The target is a SnoaL-like domain-containing protein from Alphaproteobacteria.

Target sequence: MTMKIAQAVFALILMGTGTALADTKVLDRHGVTIKAGDLEGVMADYAPDAVVVTPPGAMSPTGVFAGKDVRKLFAILTNKENNPAVRTMETRYVKVNADTTIMHWVQHKGTPKQVSGHDVFVIRGGKILFQTVSIDPPKK

Starting minibinder: SEEDEVIEFESEEERKEFISTAENFLKEVDFSPENRKELEEAVEDAKKEGPKRGPSRKVRRLLAFMGL

Predicted structure:
């Protein structure tokens, strides 16, 4: 009984610590490279066949960015003249399985201008394969 | 509704930054016709004398993608 419990705990610790640290480093670097306006740095963390899905009608009619469109999206977002709100952004991560991490974010926290949402990231081998962006409705 | 609530600019600097950011997005982003019109109207309003009107919550959320 005791030995089976210890083995399960040991396996969970090894599994959780390894993948959590790697995914956290990728997502922290994503934030740093965006804030720095470093398009090549941002793109280095994306797999060649990555897909980003955003709300339809916002950044494009479908909201789907694949292939060359991923670079086009981040070229817009890494232009420092386009990016004032990101400097206010606070994030936290929730790992939901081996490859999938939710990044909860808030901009202008504690002010009337506050906006929040979350991204879902699928990360494998240190590369982002898939990302969604969701924006919360306004608070009462 | 709350999406339509207008939040005043806190400074002339914020107003100019909003205009610059939104105009760059209008040049580079393929917004839906409805969102493009709404952003264009917000920019027009922001350019008027007197900084008392800011963009709606809806417009602010439209630009929130900058944290991707």
């Amino acid at each position: 009984m005791t030995m089976k419990i210890a083995q399960a705990v040991f396996a969970l610790i090894l599994m959780g610590t390894g993948t959590a640290l790697a995914d956290t480093k990728v997502l922290d670097r994503h934030g740093v490279t965006i804030k720095a306006g470093d398009l090549e740095g941002v793109m280095a963390d994306y797999a060649p066949d990555a897909v980003v899905v955003t709300p339809p009608g916002a950044m494009s009619p479908t909201g789907v960015f694949a292939g060359k469109d991923v670079r086009k999206l981040f070229a817009i977002l890494t232009n420092k003249e386009n990016n004032p709100a990101v400097r206010t952004m606070e994030t936290r991560y929730v790992k939901v399985n081996a490859d999938t991490t939710i990044m909860h974010w808030v901009q202008h926290k504690g002010t009337p201008k506050q906006v929040s949402g979350h991204d879902v990231f699928v990360i494998r081998g240190g590369k982002i394969l898939f990302q969604t962006v969701s924006i919360d409705p306004p608070k009462k | 509704s709350e999406e339509d609530e207008v939040i005043e600019f806190e400074s002339e600097e914020e107003r100019k930054e909003f205009i610059s950011t939104a105009e760059n997005f209008l040049k580079e982003v393929d917004f839906s016709p409805e969102n493009r019109k709404e952003l264009e109207e917000a920019v027009e309003d922001a350019k008027k004398e007197g900084p008392k009107r800011g963009p709606s919550r809806k417009v602010r959320r439209l630009l929130a993608f900058m944290g991707l």

All effects on binding are estimated from computed structures, and none has been tested in an experiment.

The first candidate makes two edits in the binder's loops, I7L and D30L, and is expected to bind more weakly than the start. Originally, Ile7 rests against the target's Pro112 and Lys113, and Asp30 against its Pro61. The edited binder cannot be placed reliably, so there are no new contacts to explain the loss. The starting design remains the current lead.

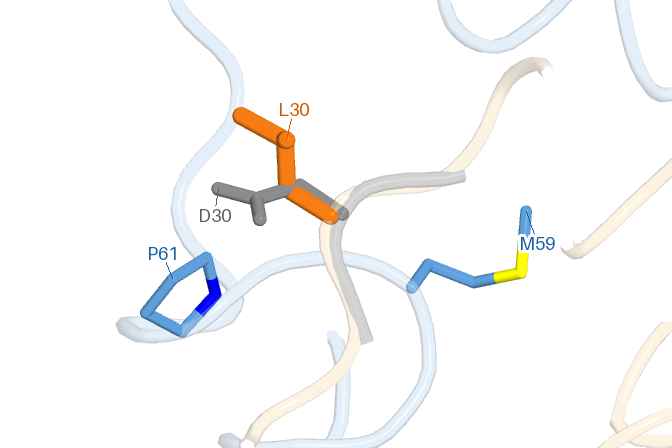
D30L near Met59 and Pro61, with the old side chain in gray, the new one in orange and target residues in blue. In every panel, a dashed line is a polar contact in that particular model; the text follows the consensus of the predictions, so the two can differ.

Pairing I7D with F25Q leaves predicted affinity about the same. Asp7 only grazes the target's Pro112. In the binder's first helix, Gln25 gives up the phenylalanine's contact with target Ile76 but hydrogen bonds to the backbone of target Asn82. That polar gain may offset the lost packing. Neither edit is kept.

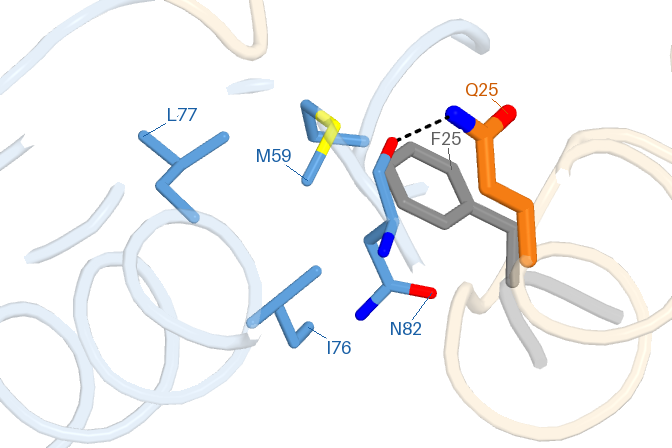
F25Q beside the target's Met59, Ile76, Leu77 and Asn82.

With M66F, in the binder's third helix, the predicted effect is neutral. Met66 lies against the target's Asn82, Asn83 and Pro84, whereas the phenylalanine meets its Leu77. One patch of contact seems to be traded for another of similar worth, and the current lead stands.

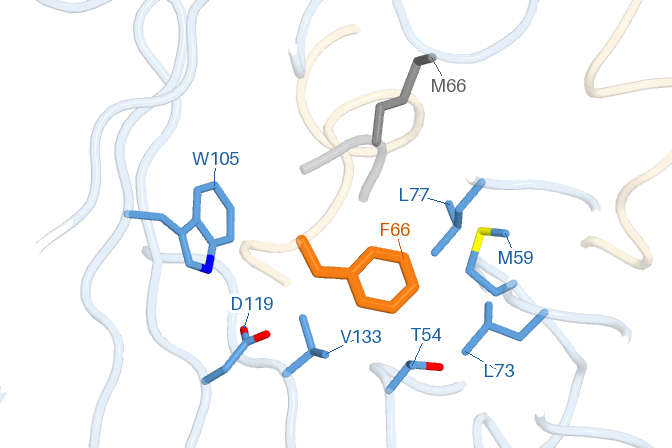
M66F near target Met59, Leu77 and Val133, with the old binder overlaid on the new pose.

E28I and D30I together are expected to reduce affinity. Glu28, in the first helix, touches the target's Ile76 and hydrogen bonds to its Asn82, which an isoleucine side chain cannot do. Both candidates that make the binder's Asp30 hydrophobic have now fallen behind, but with paired edits and no dependable pose, the cause stays open.

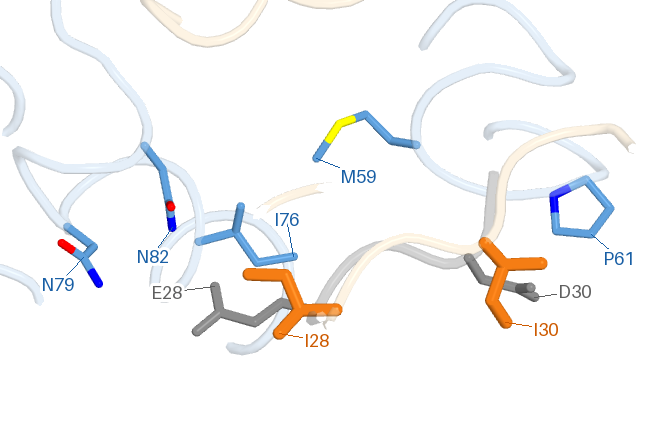
E28I and D30I near the target's Pro61, Ile76 and Asn82.

A candidate with R60E and M66H, both in the third helix, comes out level in the prediction. Glu60 removes a positive charge from beside the target's Lys113 but hardly reaches that lysine, while His66 settles against target Ile135. The binder's Arg61 and Leu62 lose contacts, perhaps canceling any electrostatic relief. The edits are set aside.

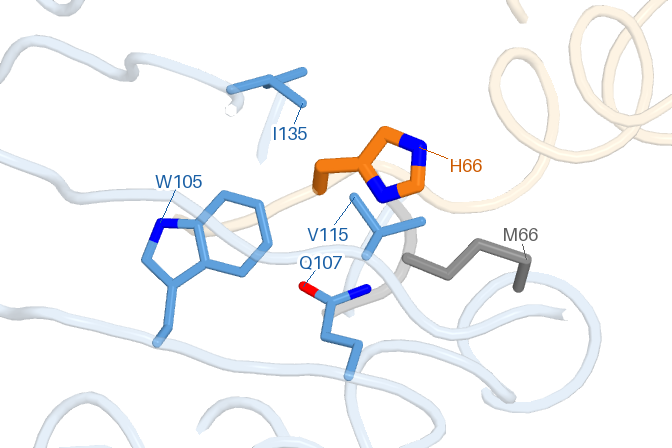
M66H near target Trp105, Val115 and Ile135, with the old binder overlaid on the new pose.

Combining F25G with A64R is expected to give a much weaker binder. Glycine strips away the ring that meets the target's Ile76 and Asn82, and it tends to destabilize helices. Arginine puts a long, charged side chain where the third helix's Ala64 sits against target Trp105 and Val115. Either could hurt, and no trustworthy pose emerges to separate them.

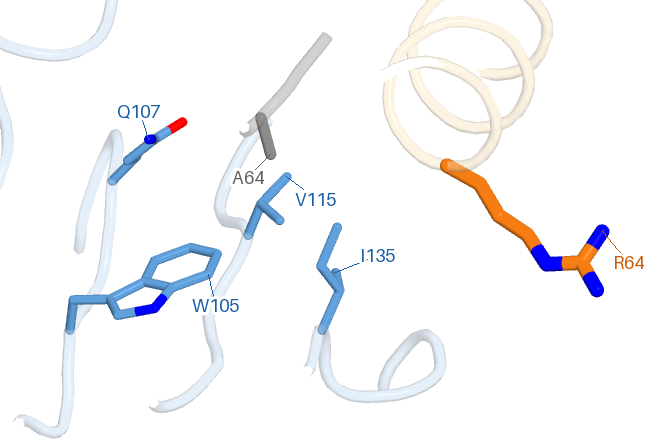
A64R near target Trp105, Gln107 and Val115, with the variant overlaid on the earlier pose.

For E14K with L68V, the predicted effect is negative. Reversing the charge of Glu14, in the first helix, rules out its salt bridge to the target's Lys113. Valine shortens the binder's terminal side chain, which had reached target Leu77 and Val133. Both are plausible costs, though the candidate's placement is too uncertain to confirm them.

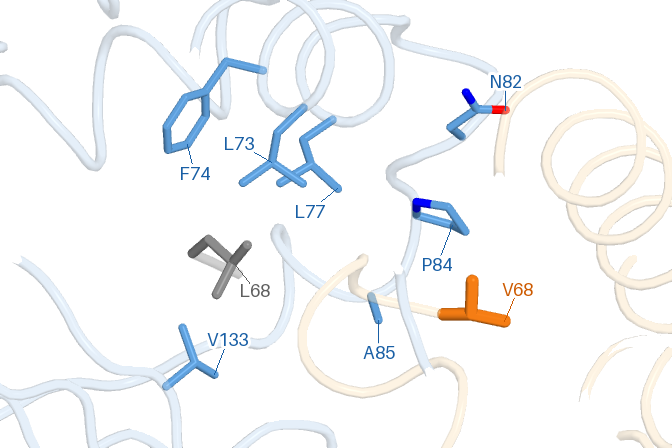
L68V near target Leu77 and Val133, with the variant overlaid on the earlier pose.

F25L and R57K together are expected to enhance affinity. Leu25 keeps the contact with target Asn82 but not Ile76. Lys57, in the third helix, loses the arginine's hydrogen bond to the backbone of target Pro112. These thinner contacts do not explain the gain, though a new salt bridge from the binder's Glu10 to the target's Lys113 may contribute. This candidate becomes the current lead.

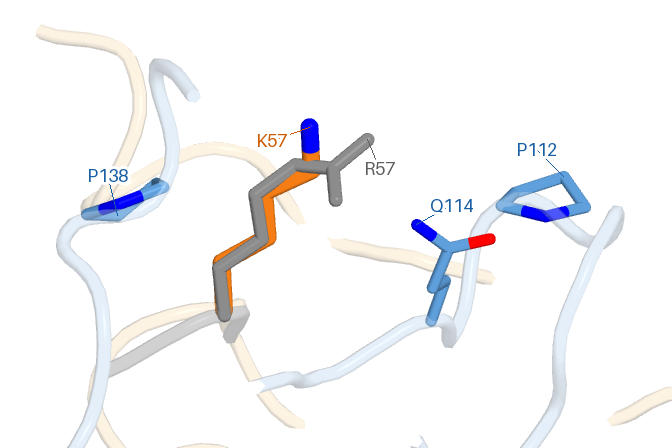
R57K beside the target's Pro112, Gln114 and Pro138.

Adding N24Y and A64M puts the design behind in the prediction. Tyr24, in the first helix, swaps a hydrogen bond to target Glu81 for contact with Ile76, Asn79 and Asn82. Met64 extends to the target's Ala85 and His108. Meanwhile the binder's Thr21 and Ser32 lose hydrogen bonds to the target backbone, so the extra bulk may disturb more than it adds.

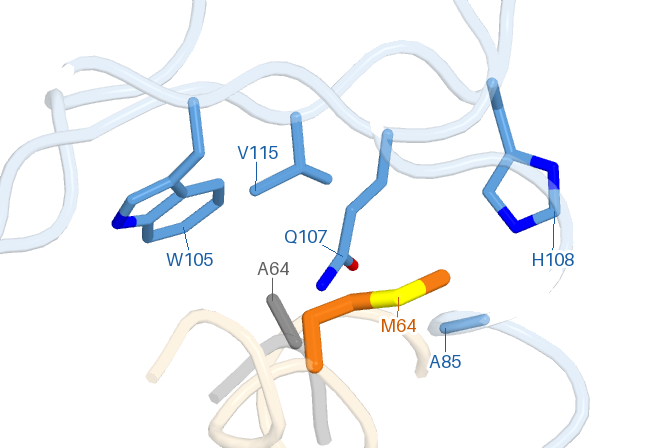
A64M among the target's Ala85, His108 and Val115.

M66F, now made alongside Leu25 and Lys57, comes out ahead in the prediction. Where methionine touches the target's Leu77 and Asn83, the ring spans its Met59, Ile76, Leu77 and Asn82, a largely hydrophobic patch suited to an aromatic group. The same edit was neutral earlier, when it reached only Leu77, so its value appears to depend on how the surrounding binder seats it. Phe66 joins the current lead.

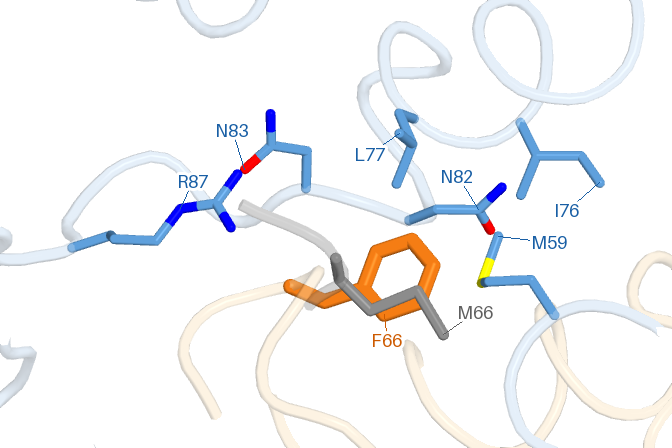
M66F against the target's Met59, Ile76, Leu77 and Asn82.

The predicted effect of V6I with T21I is positive, and both are carried forward. In the first helix, Ile21 keeps the threonine's contact with target Asn82 and adds Pro84, whose nonpolar ring is a natural partner for isoleucine. The binder's loop position 6 makes no consistent contact before or after. Ile21 is therefore the likelier contributor, although it is not tested alone.

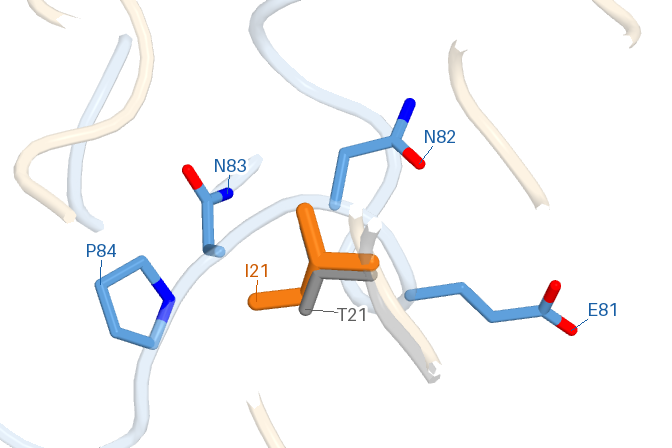
T21I beside the target's Asn82, Asn83 and Pro84.

I7L plus A64F is expected to reduce affinity sharply. Leu7 lets go of the target's Pro112 and Lys113, and the binder shifts. Phe64 lands on target Ala85 and Val115, without the backbone hydrogen bond that Ala64 makes to target Gln107. The loss could come from the released loop, the ring's placement or both.

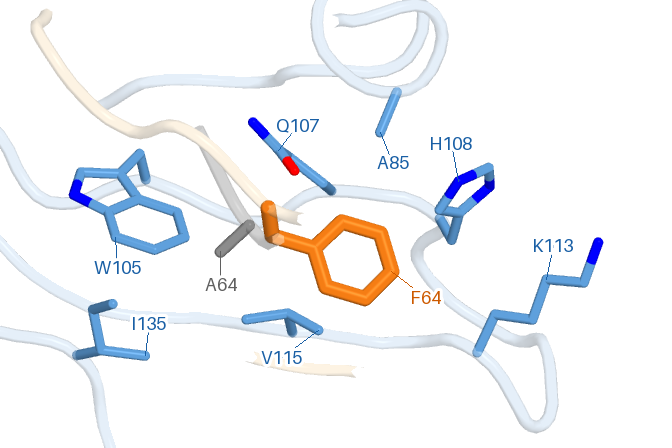
A64F near the target's Ala85, Gln107 and Val115.

S32T plus A64F is expected to make a much stronger binder. This time Phe64 nestles among the target's Pro55, Trp105, Val133 and Ile135 and preserves the backbone bond to its Gln107. Thr32, in a binder loop, moves from target Gly57 to Pro61. Filling that hydrophobic cluster plausibly helps, but the previous candidate shows that phenylalanine at 64 is no guarantee. Both edits enter the current lead.

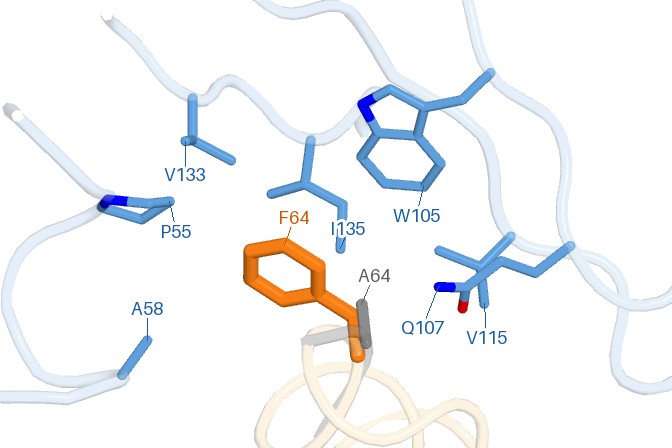
A64F near the target's Pro55, Trp105, Val133 and Ile135.

L25F and T32S restore two starting residues, and the candidate falls far behind in the prediction. Phe25 regains target Ile76, and Ser32 returns from target Pro61 to Gly57. However, the binder's Glu17 and Asn24 lose their hydrogen bonds to the target's Ala85 and Asn82. Leu25, Thr32 or both may help hold the first helix in a favorable position.

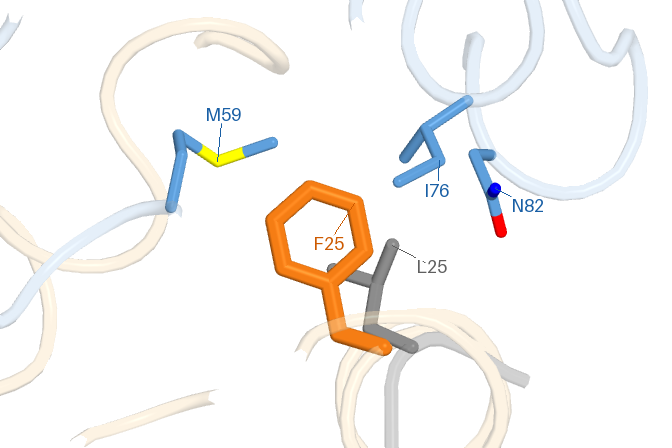
L25F beside the target's Met59, Ile76 and Asn82.

With F31M and R61I, the predicted effect is strongly negative. The binder's loop position 31 only brushes the target with either side chain. Arg61, by contrast, stretches from the third helix along target Ile135, Pro137 and Pro138 and hydrogen bonds to the backbone of Asp136. Isoleucine retains just the Ile135 contact, suggesting that the arginine's reach and polar tip are the greater loss.

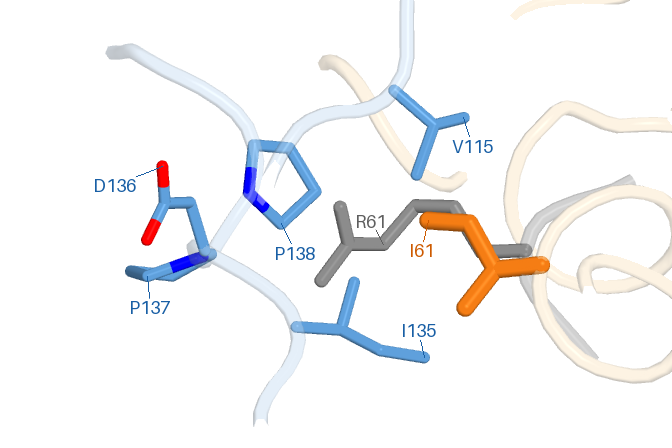
R61I alongside the target's Ile135, Asp136, Pro137 and Pro138.

On its own, F66M is expected to weaken binding greatly. Methionine still touches the target's Met59 and Leu77 but misses its Ile76 and Asn82. The binder also shifts, and its Glu17 and Asn24 lose their hydrogen bonds. This single edit shows how much the prediction now depends on Phe66, whose rigid ring may steady the wider interface.

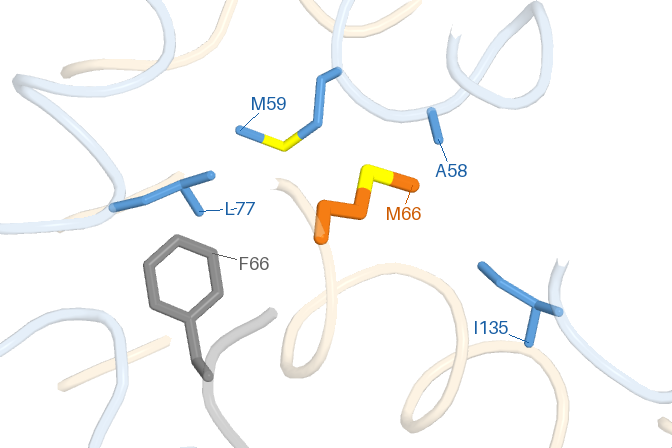
F66M near target Met59 and Leu77, with the old binder overlaid on the new pose.

A candidate carrying L62D and L68F comes out far behind in the prediction. Phe68 leaves target Pro84 for Ile34, Phe74, Leu77 and Val133, but the binder moves, and its Glu17 and Arg61 lose bonds to the target backbone. Asp62 scarcely meets the target and might instead destabilize the third helix. The added hydrophobic contact evidently does not cover the costs.

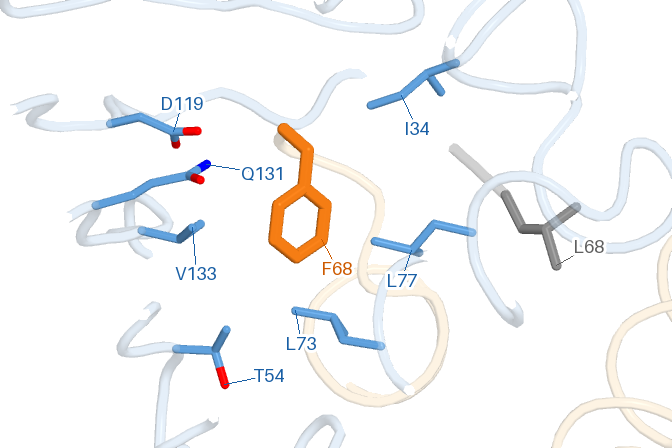
L68F near target Ile34, Leu77 and Val133, with the old binder overlaid on the new pose.

The best design overall is the one produced by S32T and A64F, which also carries V6I, T21I, F25L, R57K and M66F. It is expected to bind far more strongly than the start, and its interface is modeled with confidence.

Final sequence: SEEDEIIEFESEEERKEFISIAENLLKEVDFTPENRKELEEAVEDAKKEGPKRGPSKKVRRLLFFFGL

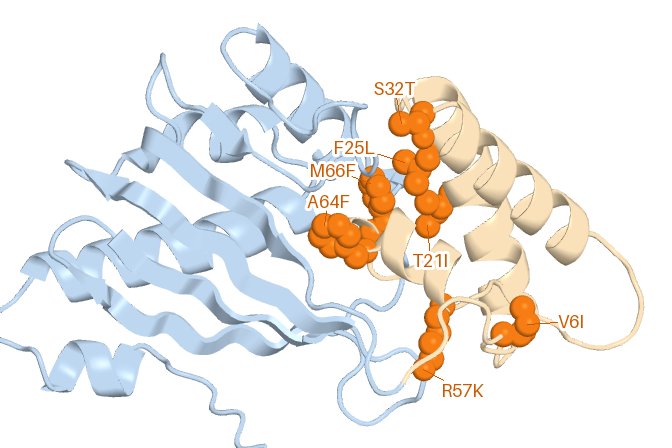
The final complex, with the target in pale blue, the binder in pale orange and side chains that differ from the start as orange spheres.

Against this target, the predictions favor a run of aromatic side chains on the binder's third helix. Phe64 fits among target Pro55, Trp105, Val133 and Ile135, Phe65 meets target Thr54, Met59, Leu77 and Val133, and Phe66 covers the patch around target Ile76 and Leu77. The rings at 64 and 66 help only in some sequence contexts, and they fare best alongside the aliphatic Ile21 and Leu25 and the small, branched Thr32.

Around that core, the favored binder keeps polar side chains: Glu14 pairs with target Lys113, Asn24 and Glu28 hydrogen bond to target Asn82, and Glu17 and the long Arg61 reach the target backbone.

The warnings come mostly from paired edits, so they are less certain. The predictions lean against leucine at binder position 7, lysine at 14, hydrophobic residues at 30, glycine at 25, aspartate at 62, arginine at 64, and shortening Arg61 or resizing Leu68. They also disfavor extra bulk that gains packing while the surrounding hydrogen bonds are lost.